# Minibinder changes against a class B acid phosphatase

The starting design was an 89-residue helical minibinder that met its target, a class B acid phosphatase from Pseudomonadota, through helices 3 and 4. All structures and binding effects here are computed predictions, not experimental findings.

Target sequence: MKVWSILAAALSLAVTMPAMAEEAKNLNPGISTDELMHTAPVHWVSIDQIEASLEGQAPMVVGFDVDDTLLFSSACFYHGREKYSPGSEDYLKNIEFWKEVNDGCDEYSIPKQVGRKLIDLHQRRGDDIYFITGRTATEGEKLSGILEKTFGIKKMHPVVFTQGSDAKTSFMREHAIKIYYGDADSDMRSALEVDARPIRVLRAPNSTYLPLPKNGSFGEEVIIDSAY

Starting design: KKPLDYDEVIRDLEAKIGVYNKNPKKILKFVDELMKKYVAQSVDPKATELVFKRLKIQAKLLIAQGFTGKQIIVSLILLVLIFKAHAEQ

Here is the predicted structure of the unmutated complex.
């Protein structure tokens, strides 16, 4: 009785758990290699599939880009361009623009739902979360506090400002980041360079940051319905 | 030197499809060996390196989840097909 009951329960759990885990973790169950070659070449994932892929793993360190990843921040950047360098990108080199945008403009940015869901997932796992931005650092920056409040971050690390998206790799290595979320091609490249799992958040198609990125071009997982 | 030959990579992976079922962790060394081979041949060694880094990340993820060596190799082939599709567009 007890031996057979234990074996039946164990077989049920083992078959159910691995089968469910395999299906949840398999982006393209039932698709042939020929079909994949002839469709849009993107490894689409859901947030539930990401969570399932981490089941049973110890807490880890993860990183997030900010602009167009967690915050739809185009209004602040558009305002800055029109104010500081109409018709050019020179405002991005102007410390007065960065002082203004980092001094509370992010309160007017739209928090992305994918950001809320991902941060919740990683906090439920006990993961350590870092935020890394290509923005220029400024004294008294308010971005860190706005993210903390907006996303309900329990253990907030101050945002890492790299003054250029190509500088992110040293910070990713320093913090031993295992997963990096970003919208830009440079985010996916930087993650691969440090052997971190690259996961793409879709840039909103109405973002003022153009051209739109080449989703899937680094073999990265791309989150479905993550534009907003 | 030449662009990465994705079909050759797929053939190398297919040749190993049943080899690692008893020890899937050996796939990590196999991917490192492929990386060395193809980076040495490549007109763009950095871009080629990133392909194999992506494959290694996938293999590590699936090993941690308890997949068989066959399942892992099939997943790597699917990833190479994604890279191939982007390179041809």
């Amino acid at each position: 009785m007890k031996v057979w009951s234990i074996l039946a329960a164990a077989l049920s759990l083992a078959v159910t758990m691995p089968a469910m885990a395999e299906e949840a973790k398999n982006l393209n169950p039932g698709i042939s290699t020929d079909e994949l070659m002839h469709t849009a070449p993107v490894h689409w994932v859901s947030i539930d599939q990401i969570e399932a892929s981490l089941e049973g793993q110890a807490p880890m360190v993860v990183g997030f880009d900010v602009d167009d990843t967690l915050l739809f921040s185009s209004a602040c950047f558009y305002h800055g361009r029109e104010k500081y360098s109409p018709g050019s990108e020179d405002y991005l080199k102007n410390i007065e623009f960065w002082k203004e945008v980092n001094d509370g403009c992010d309160e007017y940015s739209i928090p992305k739902q994918v950001g809320r869901k991902l941060i919740d997932l990683h906090q439920r796992r006990g993961d350590d979360i870092y935020f890394i931005t290509g923005r220029t650092a400024t004294e008294g920056e308010k971005l860190s506090g706005i993210l903390e409040k907006t996303f309900g971050i329990k253990k907030m690390h101050p945002v890492v400002f790299t003054q250029g998206s190509d500088a992110k790799t040293s910070f990713m290595r320093e913090h031993a980041i295992k997963i990096y979320y970003g919208d830009a091609d440079s985010d996916m490249r930087s993650a691969l360079e440090v052997d971190a799992r690259p996961i793409r958040v879709l840039r909103a198609p109405n973002s003022t940051y153009l051209p739109l990125p080449k989703n899937g071009s680094f073999g990265e997982e791309v989150i479905i319905d993550s534009a907003y | 030197k030449k662009p990465l030959d994705y079909d050759e990579v797929i053939r190398d992976l297919e040749a190993k499809i049943g080899v690692y079922n008893k020890n899937p962790k050996k796939i990590l060394k196999f991917v490192d060996e492929l990386m060395k081979k193809y980076v040495a041949q490549s007109v763009d060694p950095k871009a080629t390196e990133l392909v194999f880094k992506r494959l290694k990340i996938q293999a590590k993820l699936l090993i941690a989840q308890g997949f068989t060596g066959k399942q892992i190799i099939v997943s790597l082939i699917l990833l190479v097909l994604i890279f191939k599709a982007h390179a041809e567009q």

On binder helix 3, Leu50, Arg54, Ile57 and Leu61 lay along the target surface around Leu192, Arg197 and Gly219, while Lys53 formed a salt bridge with target Asp195. Helix 4 rested against the target's Thr33–His43 stretch and Gly216–Gly219 loop. Each step was compared with the parent sequence, the best design up to that point.

## 1. Leu50→Phe

Leu50→Phe was flagged for a large predicted affinity loss. The helix 3 leucine had nestled against target Leu192, Glu193 and Phe218, and the variant could not be placed reliably. A rigid ring may have been too bulky there.

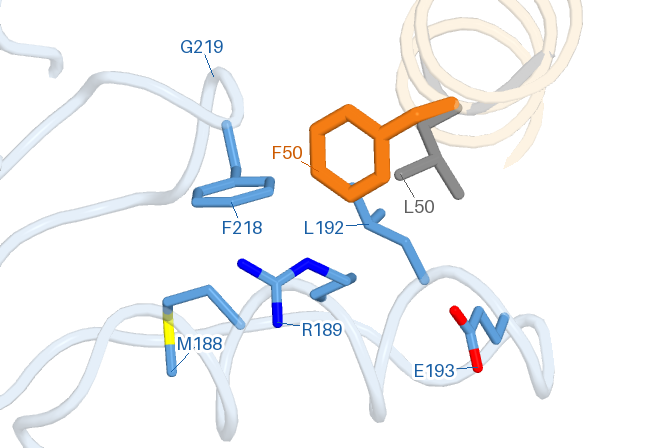
Leu50→Phe near target Leu192, Glu193 and Phe218, with the old side chain gray, the new one orange and target residues blue. Each close-up shows one of several predicted models, with close polar atoms joined by dashes; the description keeps to bonds found in a majority of the models.

## 2. Gln41→Glu

Gln41→Glu produced tighter predicted binding and entered the parent sequence. Neither side chain at this helix 2 position kept contact with the target. The binder shifted and its Ile82 left target Leu36, but the contacts did not explain the gain.

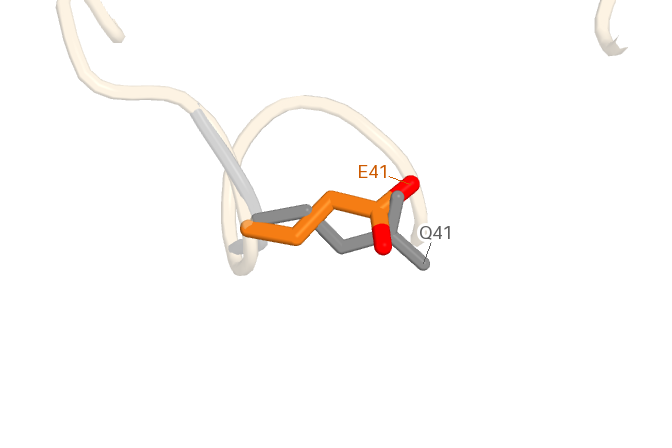
Gln41→Glu, with no target residue close enough to draw.

## 3. Gln58→Asp + Phe67→Tyr + Leu78→Ser

For Gln58→Asp + Phe67→Tyr + Leu78→Ser, the predicted call was sharply reduced binding. Gln58 on helix 3 and Phe67 in a loop had no lasting target contact, and Leu78 on helix 4 only grazed target Ala10. No dependable pose emerged. Aspartate and serine may have weakened the helices, though no single change could be blamed.

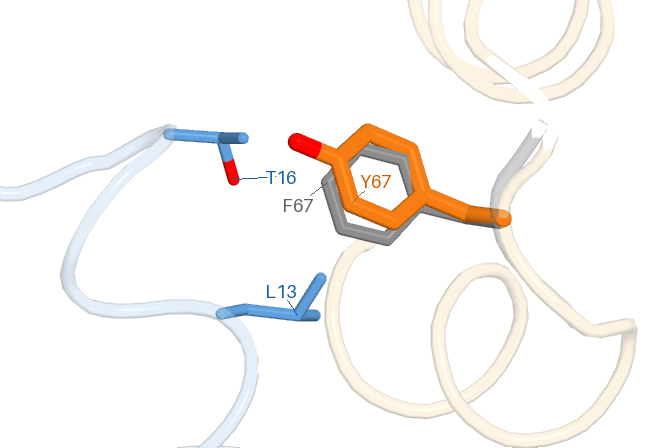
Phe67→Tyr near target Leu13 and Thr16.

## 4. Lys46→Met + Lys53→Gly + Leu61→Phe

With Lys46→Met + Lys53→Gly + Leu61→Phe, modelled affinity worsened greatly. Along helix 3, Lys46 had brushed target Glu193, Lys53 had paired with Asp195, and Leu61 had leaned on Arg197. The variant's placement was uncertain. Removing positive charges beside acidic residues was one plausible cause, but the changes were not separated.

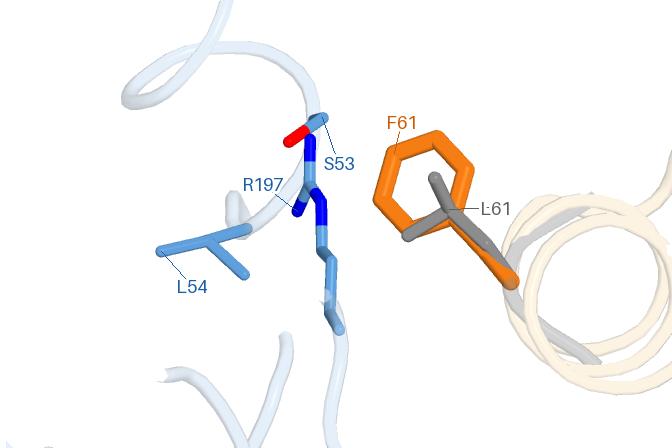
Leu61→Phe near target Ser53, Leu54 and Arg197.

## 5. Phe83→Met

Phe83→Met drew a flag for a steep drop in predicted affinity. Methionine on helix 4 still touched target Phe218 and Gly219, but the binder moved and its Arg54 lost target Pro198. The flat ring may have seated this loop better than a flexible chain could.

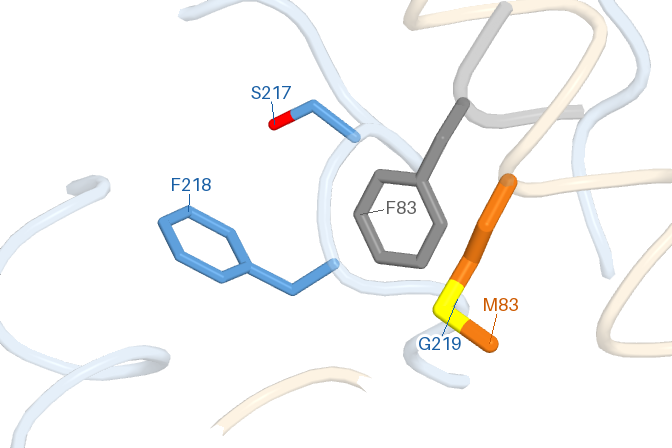
Phe83→Met beside target Ser217, Phe218 and Gly219.

## 6. Leu61→Asn

What Leu61→Asn produced was much weaker predicted binding. Leucine had rested against target Arg197, whereas the polar asparagine only skimmed Ser53, Gln57 and Arg197. Binder Leu50 also lost target Glu193, suggesting that helix 3 sat less snugly in this sequence.

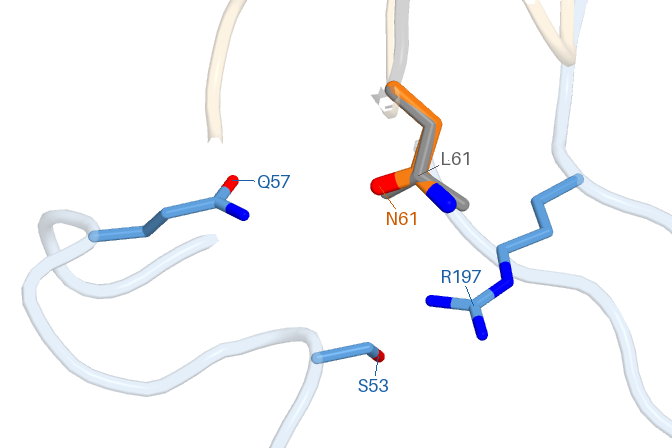
Leu61→Asn among target Ser53, Gln57 and Arg197.

## 7. Leu61→Asn + Phe67→Lys + Val74→Glu

Leu61→Asn + Phe67→Lys + Val74→Glu was predicted to enhance binding, and all three changes joined Glu41 in the parent sequence. Asn61 now lay against target Arg197, position 67 stayed off the interface, and position 74 on helix 4 traded target Ala10 for Ile6. Binder Ile57 gained target Leu192, Ala196 and Pro198, suggesting closer hydrophobic packing. Since Asn61 alone had done poorly, the gain apparently needed one or both of its companions.

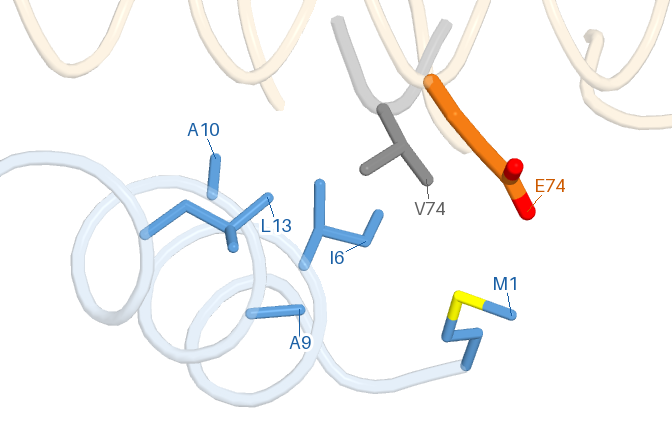
Val74→Glu near target Ile6, Ala9 and Ala10.

## 8. His86→Asn

After His86→Asn, computed affinity worsened. The helix 4 histidine had touched target Ala40, Gly216 and Ser217 and hydrogen-bonded to the backbones of Pro41 and Gly216. Asparagine held only Pro41, apparently unable to bridge both loops. Binder Ile82 gained target His43, while Asn61 lost Arg197.

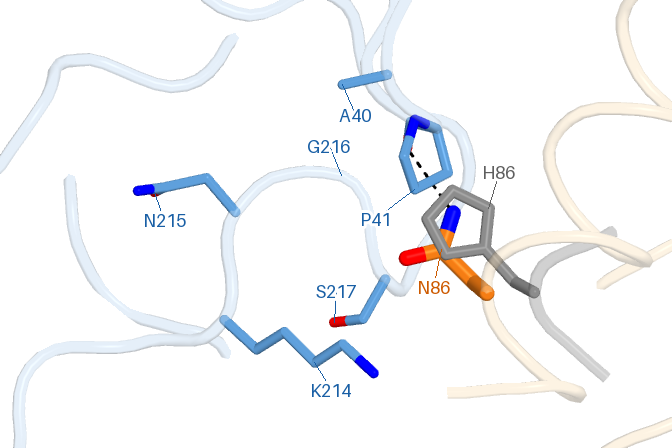
His86→Asn between target Pro41 and Gly216.

## 9. Ile10→Phe + Lys53→Tyr + Leu81→Tyr

Ile10→Phe + Lys53→Tyr + Leu81→Tyr was flagged for a major predicted affinity loss. Ile10 on helix 1 had touched target Val3, Lys53 had paired with Asp195, and Leu81 on helix 4 had met Leu7. None of the new aromatic residues held a contact, and the binder shifted, separating its Ile57 from target Pro198. The missing salt bridge probably contributed.

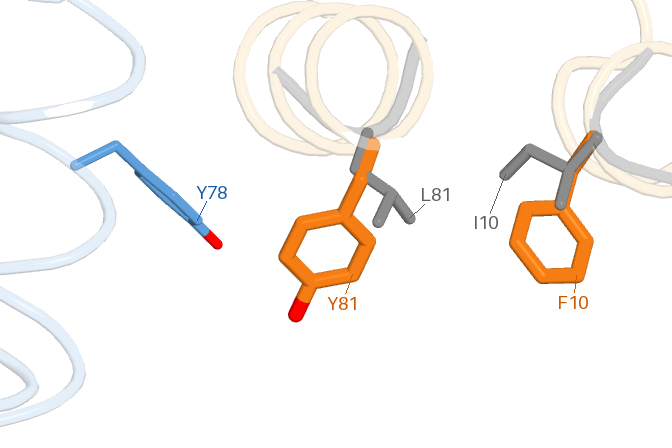
Leu81→Tyr and Ile10→Phe, with target Tyr78.

## 10. Asn61→Gly

Asn61→Gly left predicted binding essentially unaltered, and the parent sequence kept asparagine. Glycine gave up the contact with target Arg197, which therefore seemed dispensable in this background.

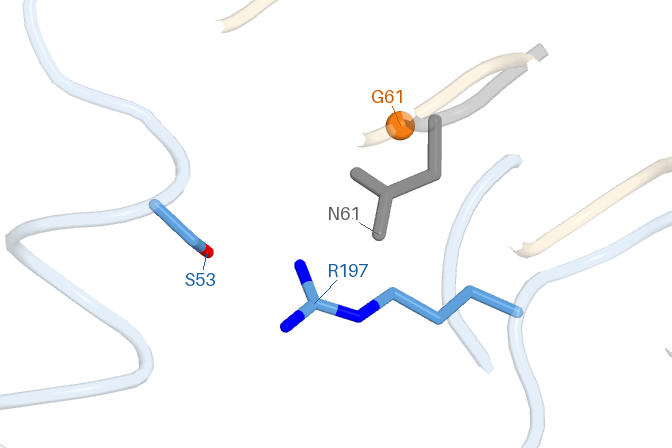
Asn61→Gly near target Ser53 and Arg197.

## 11. Asp12→Glu + Glu33→Tyr + Ala40→Pro

The predicted call on Asp12→Glu + Glu33→Tyr + Ala40→Pro was little effect on binding, and the set was not kept. These helix 1 and helix 2 positions had no steady target contact before or after. Elsewhere, binder Leu50 picked up target Phe218 while Ile57 lost Pro198.

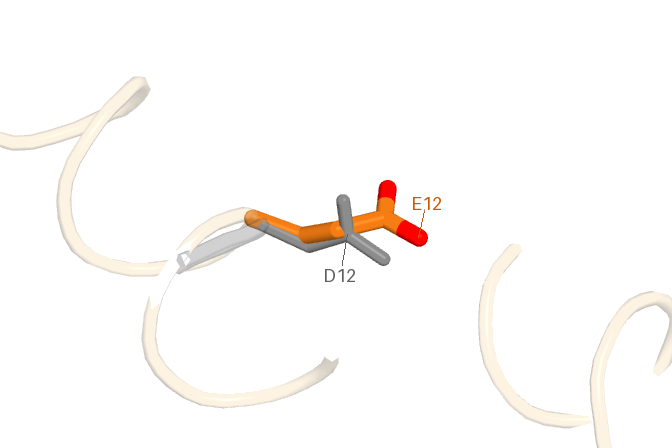
Asp12→Glu, with no target residue in drawing range.

## 12. His86→Glu

With His86→Glu, expected affinity worsened severely. Histidine had linked the backbones of target Pro41 and Gly216, and the variant had no trustworthy pose. A charged glutamate cannot donate side-chain hydrogen bonds to backbone carbonyls, which might explain why it fared worse than asparagine.

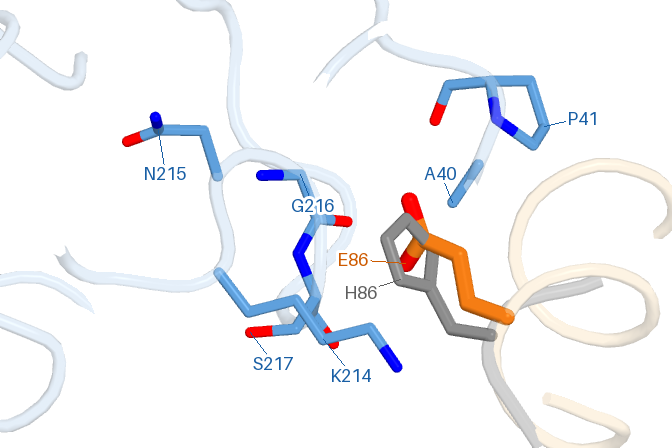
His86→Glu near target Pro41, Gly216 and Ser217.

## 13. Leu79→Gln

Leu79→Gln was flagged for a predicted affinity loss. Glutamine preserved this helix 4 position's contact with target Gly219 and added a hydrogen bond to its backbone, while binder Asn61 lost target Arg197. The new bond may not have repaid the cost of taking a polar amide out of water.

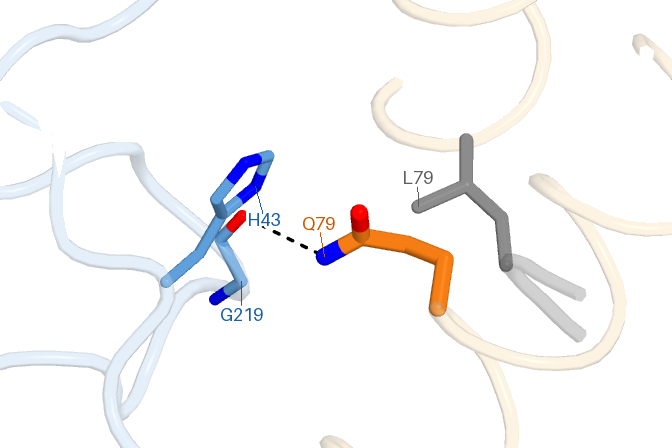
Leu79→Gln beside target His43 and Gly219.

## 14. Lys46→Asn + Leu78→Ile + Phe83→Ile

Lys46→Asn + Leu78→Ile + Phe83→Ile produced far weaker modelled binding. Position 46 lost a salt bridge to target Glu193, position 78 lost Leu7, and position 83 kept Gly219 but not Phe218. The binder moved, with Arg54 leaving target Pro198 and Asn61 leaving Arg197. This echoed Phe83→Met, though the other changes could have shared the blame.

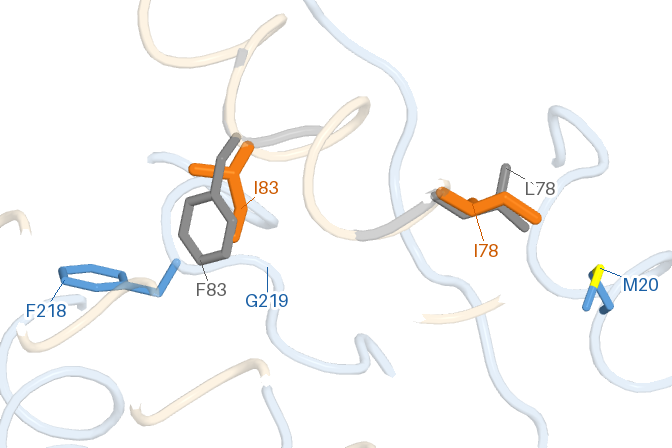
Phe83→Ile and Leu78→Ile, with target Met20, Phe218 and Gly219.

## 15. Leu81→Arg

Leu81→Arg was predicted to do next to nothing to binding and was not carried forward. Leucine had touched target Leu7, while arginine found no steady partner. That hydrophobic contact apparently contributed little.

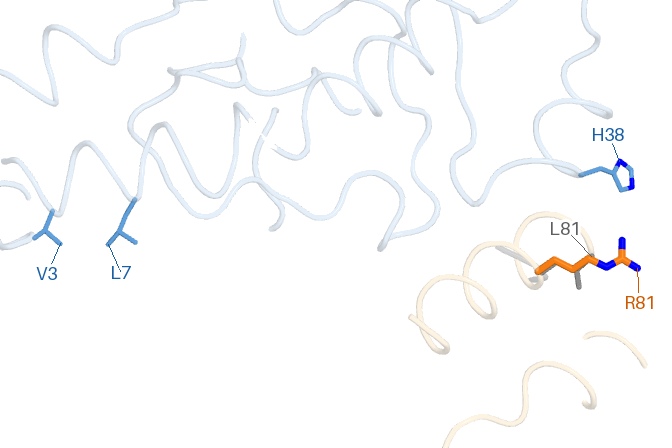
Leu81→Arg near target Val3, Leu7 and His38.

## 16. Lys53→His

Following Lys53→His, predicted affinity worsened. The salt bridge to target Asp195 gave way to glancing contact with Leu192 and Asp195. Histidine is shorter and mostly uncharged, so this isolated change suggested that lysine's reach and charge mattered.

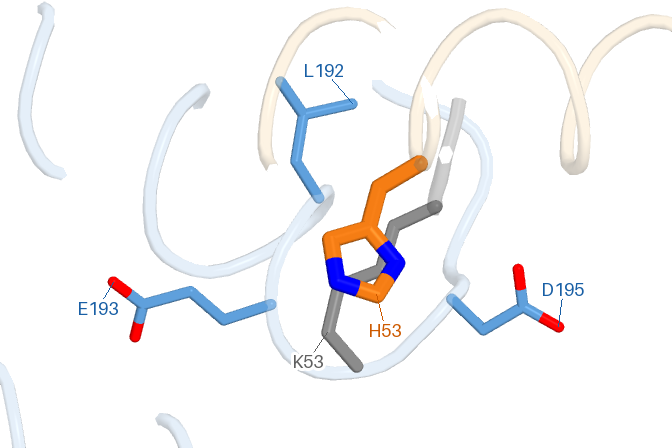
Lys53→His near target Leu192, Glu193 and Asp195.

## 17. Ala15→Glu + Lys22→Asp + Val43→Glu

Ala15→Glu + Lys22→Asp + Val43→Glu registered as roughly neutral for predicted affinity, leaving the parent sequence in place. These helix 1 and loop positions stayed clear of the target, which probably made the added negative charge tolerable. Binder Ile77 gained a contact with target Ile6.

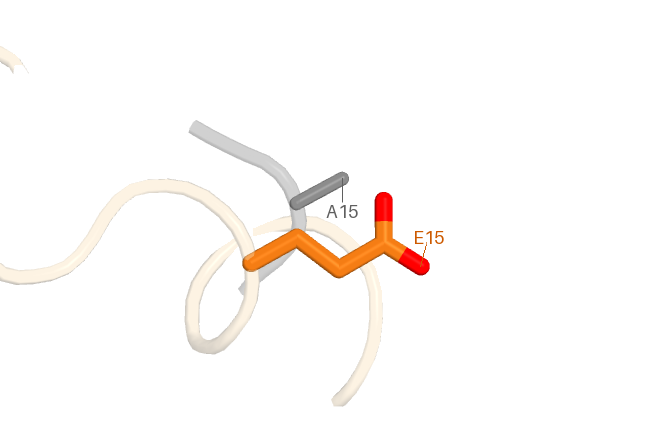
Ala15→Glu, with no target residue near enough to show.

## 18. Lys46→Arg + Arg54→Asn + Leu81→Val

What Lys46→Arg + Arg54→Asn + Leu81→Val produced was much weaker predicted binding. Arg46 kept the salt bridge to target Glu193 but approached the like-charged Arg189. Asn54 retained target Leu192 and hydrogen-bonded to the Phe218 and Gly219 backbones, yet it lost Pro198, as did binder Ile57. Position 81 moved from target Leu7 to Thr33 and Met37, and binder Lys84 also reached Met37. Repulsion and thinner packing were both possible causes.

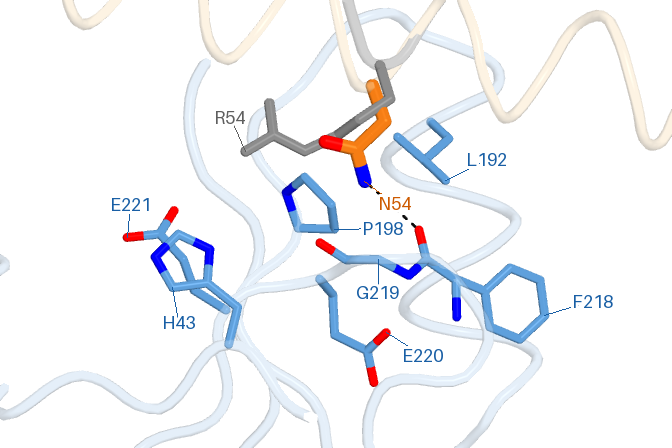
Arg54→Asn among target Leu192, Pro198, Phe218 and Gly219.

## The resulting design

The best design came from step 7 and carried Gln41→Glu + Leu61→Asn + Phe67→Lys + Val74→Glu. Its predicted binding was far better than the starting design's, with a confidently modelled interface.

Final sequence: KKPLDYDEVIRDLEAKIGVYNKNPKKILKFVDELMKKYVAESVDPKATELVFKRLKIQAKNLIAQGKTGKQIIESLILLVLIFKAHAEQ

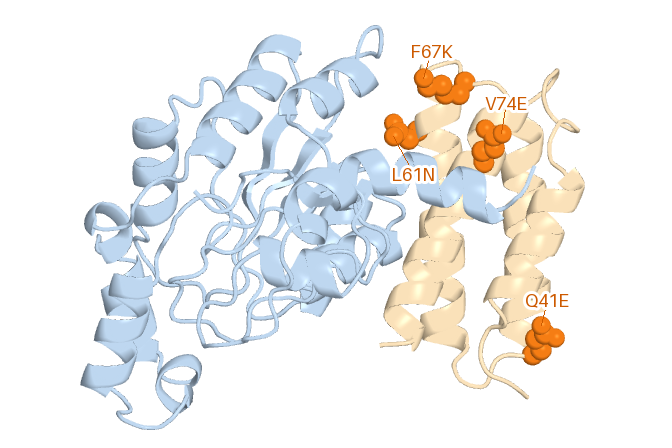
The whole final complex, with the target pale blue, the binder pale orange and side chains that differ from the start as orange spheres.

## What this target wanted

On binder helix 3, the predictions favored leucine at 50 against target Leu192, a long positive side chain at 53 for Asp195, and hydrophobic Ile57 across Leu192–Pro198. Lys46 paired with target Glu193, and Arg54 spanned Leu192, Pro198 and Gly219, although both were changed only alongside other residues.

On helix 4, they favored nonpolar Leu79 against target Gly219, aromatic Phe83 against Phe218 and Gly219, and His86 bridging the Pro41 and Gly216 backbones. In the final background, position 61 tolerated glycine and position 81 arginine, and several positions away from the interface accepted acidic residues.

The predictions argued against an aromatic ring at 50, loss of the charge at 53, a polar amide at 79, and replacement of Phe83 or His86. They also gave no support to trading close packing for extra hydrogen bonds.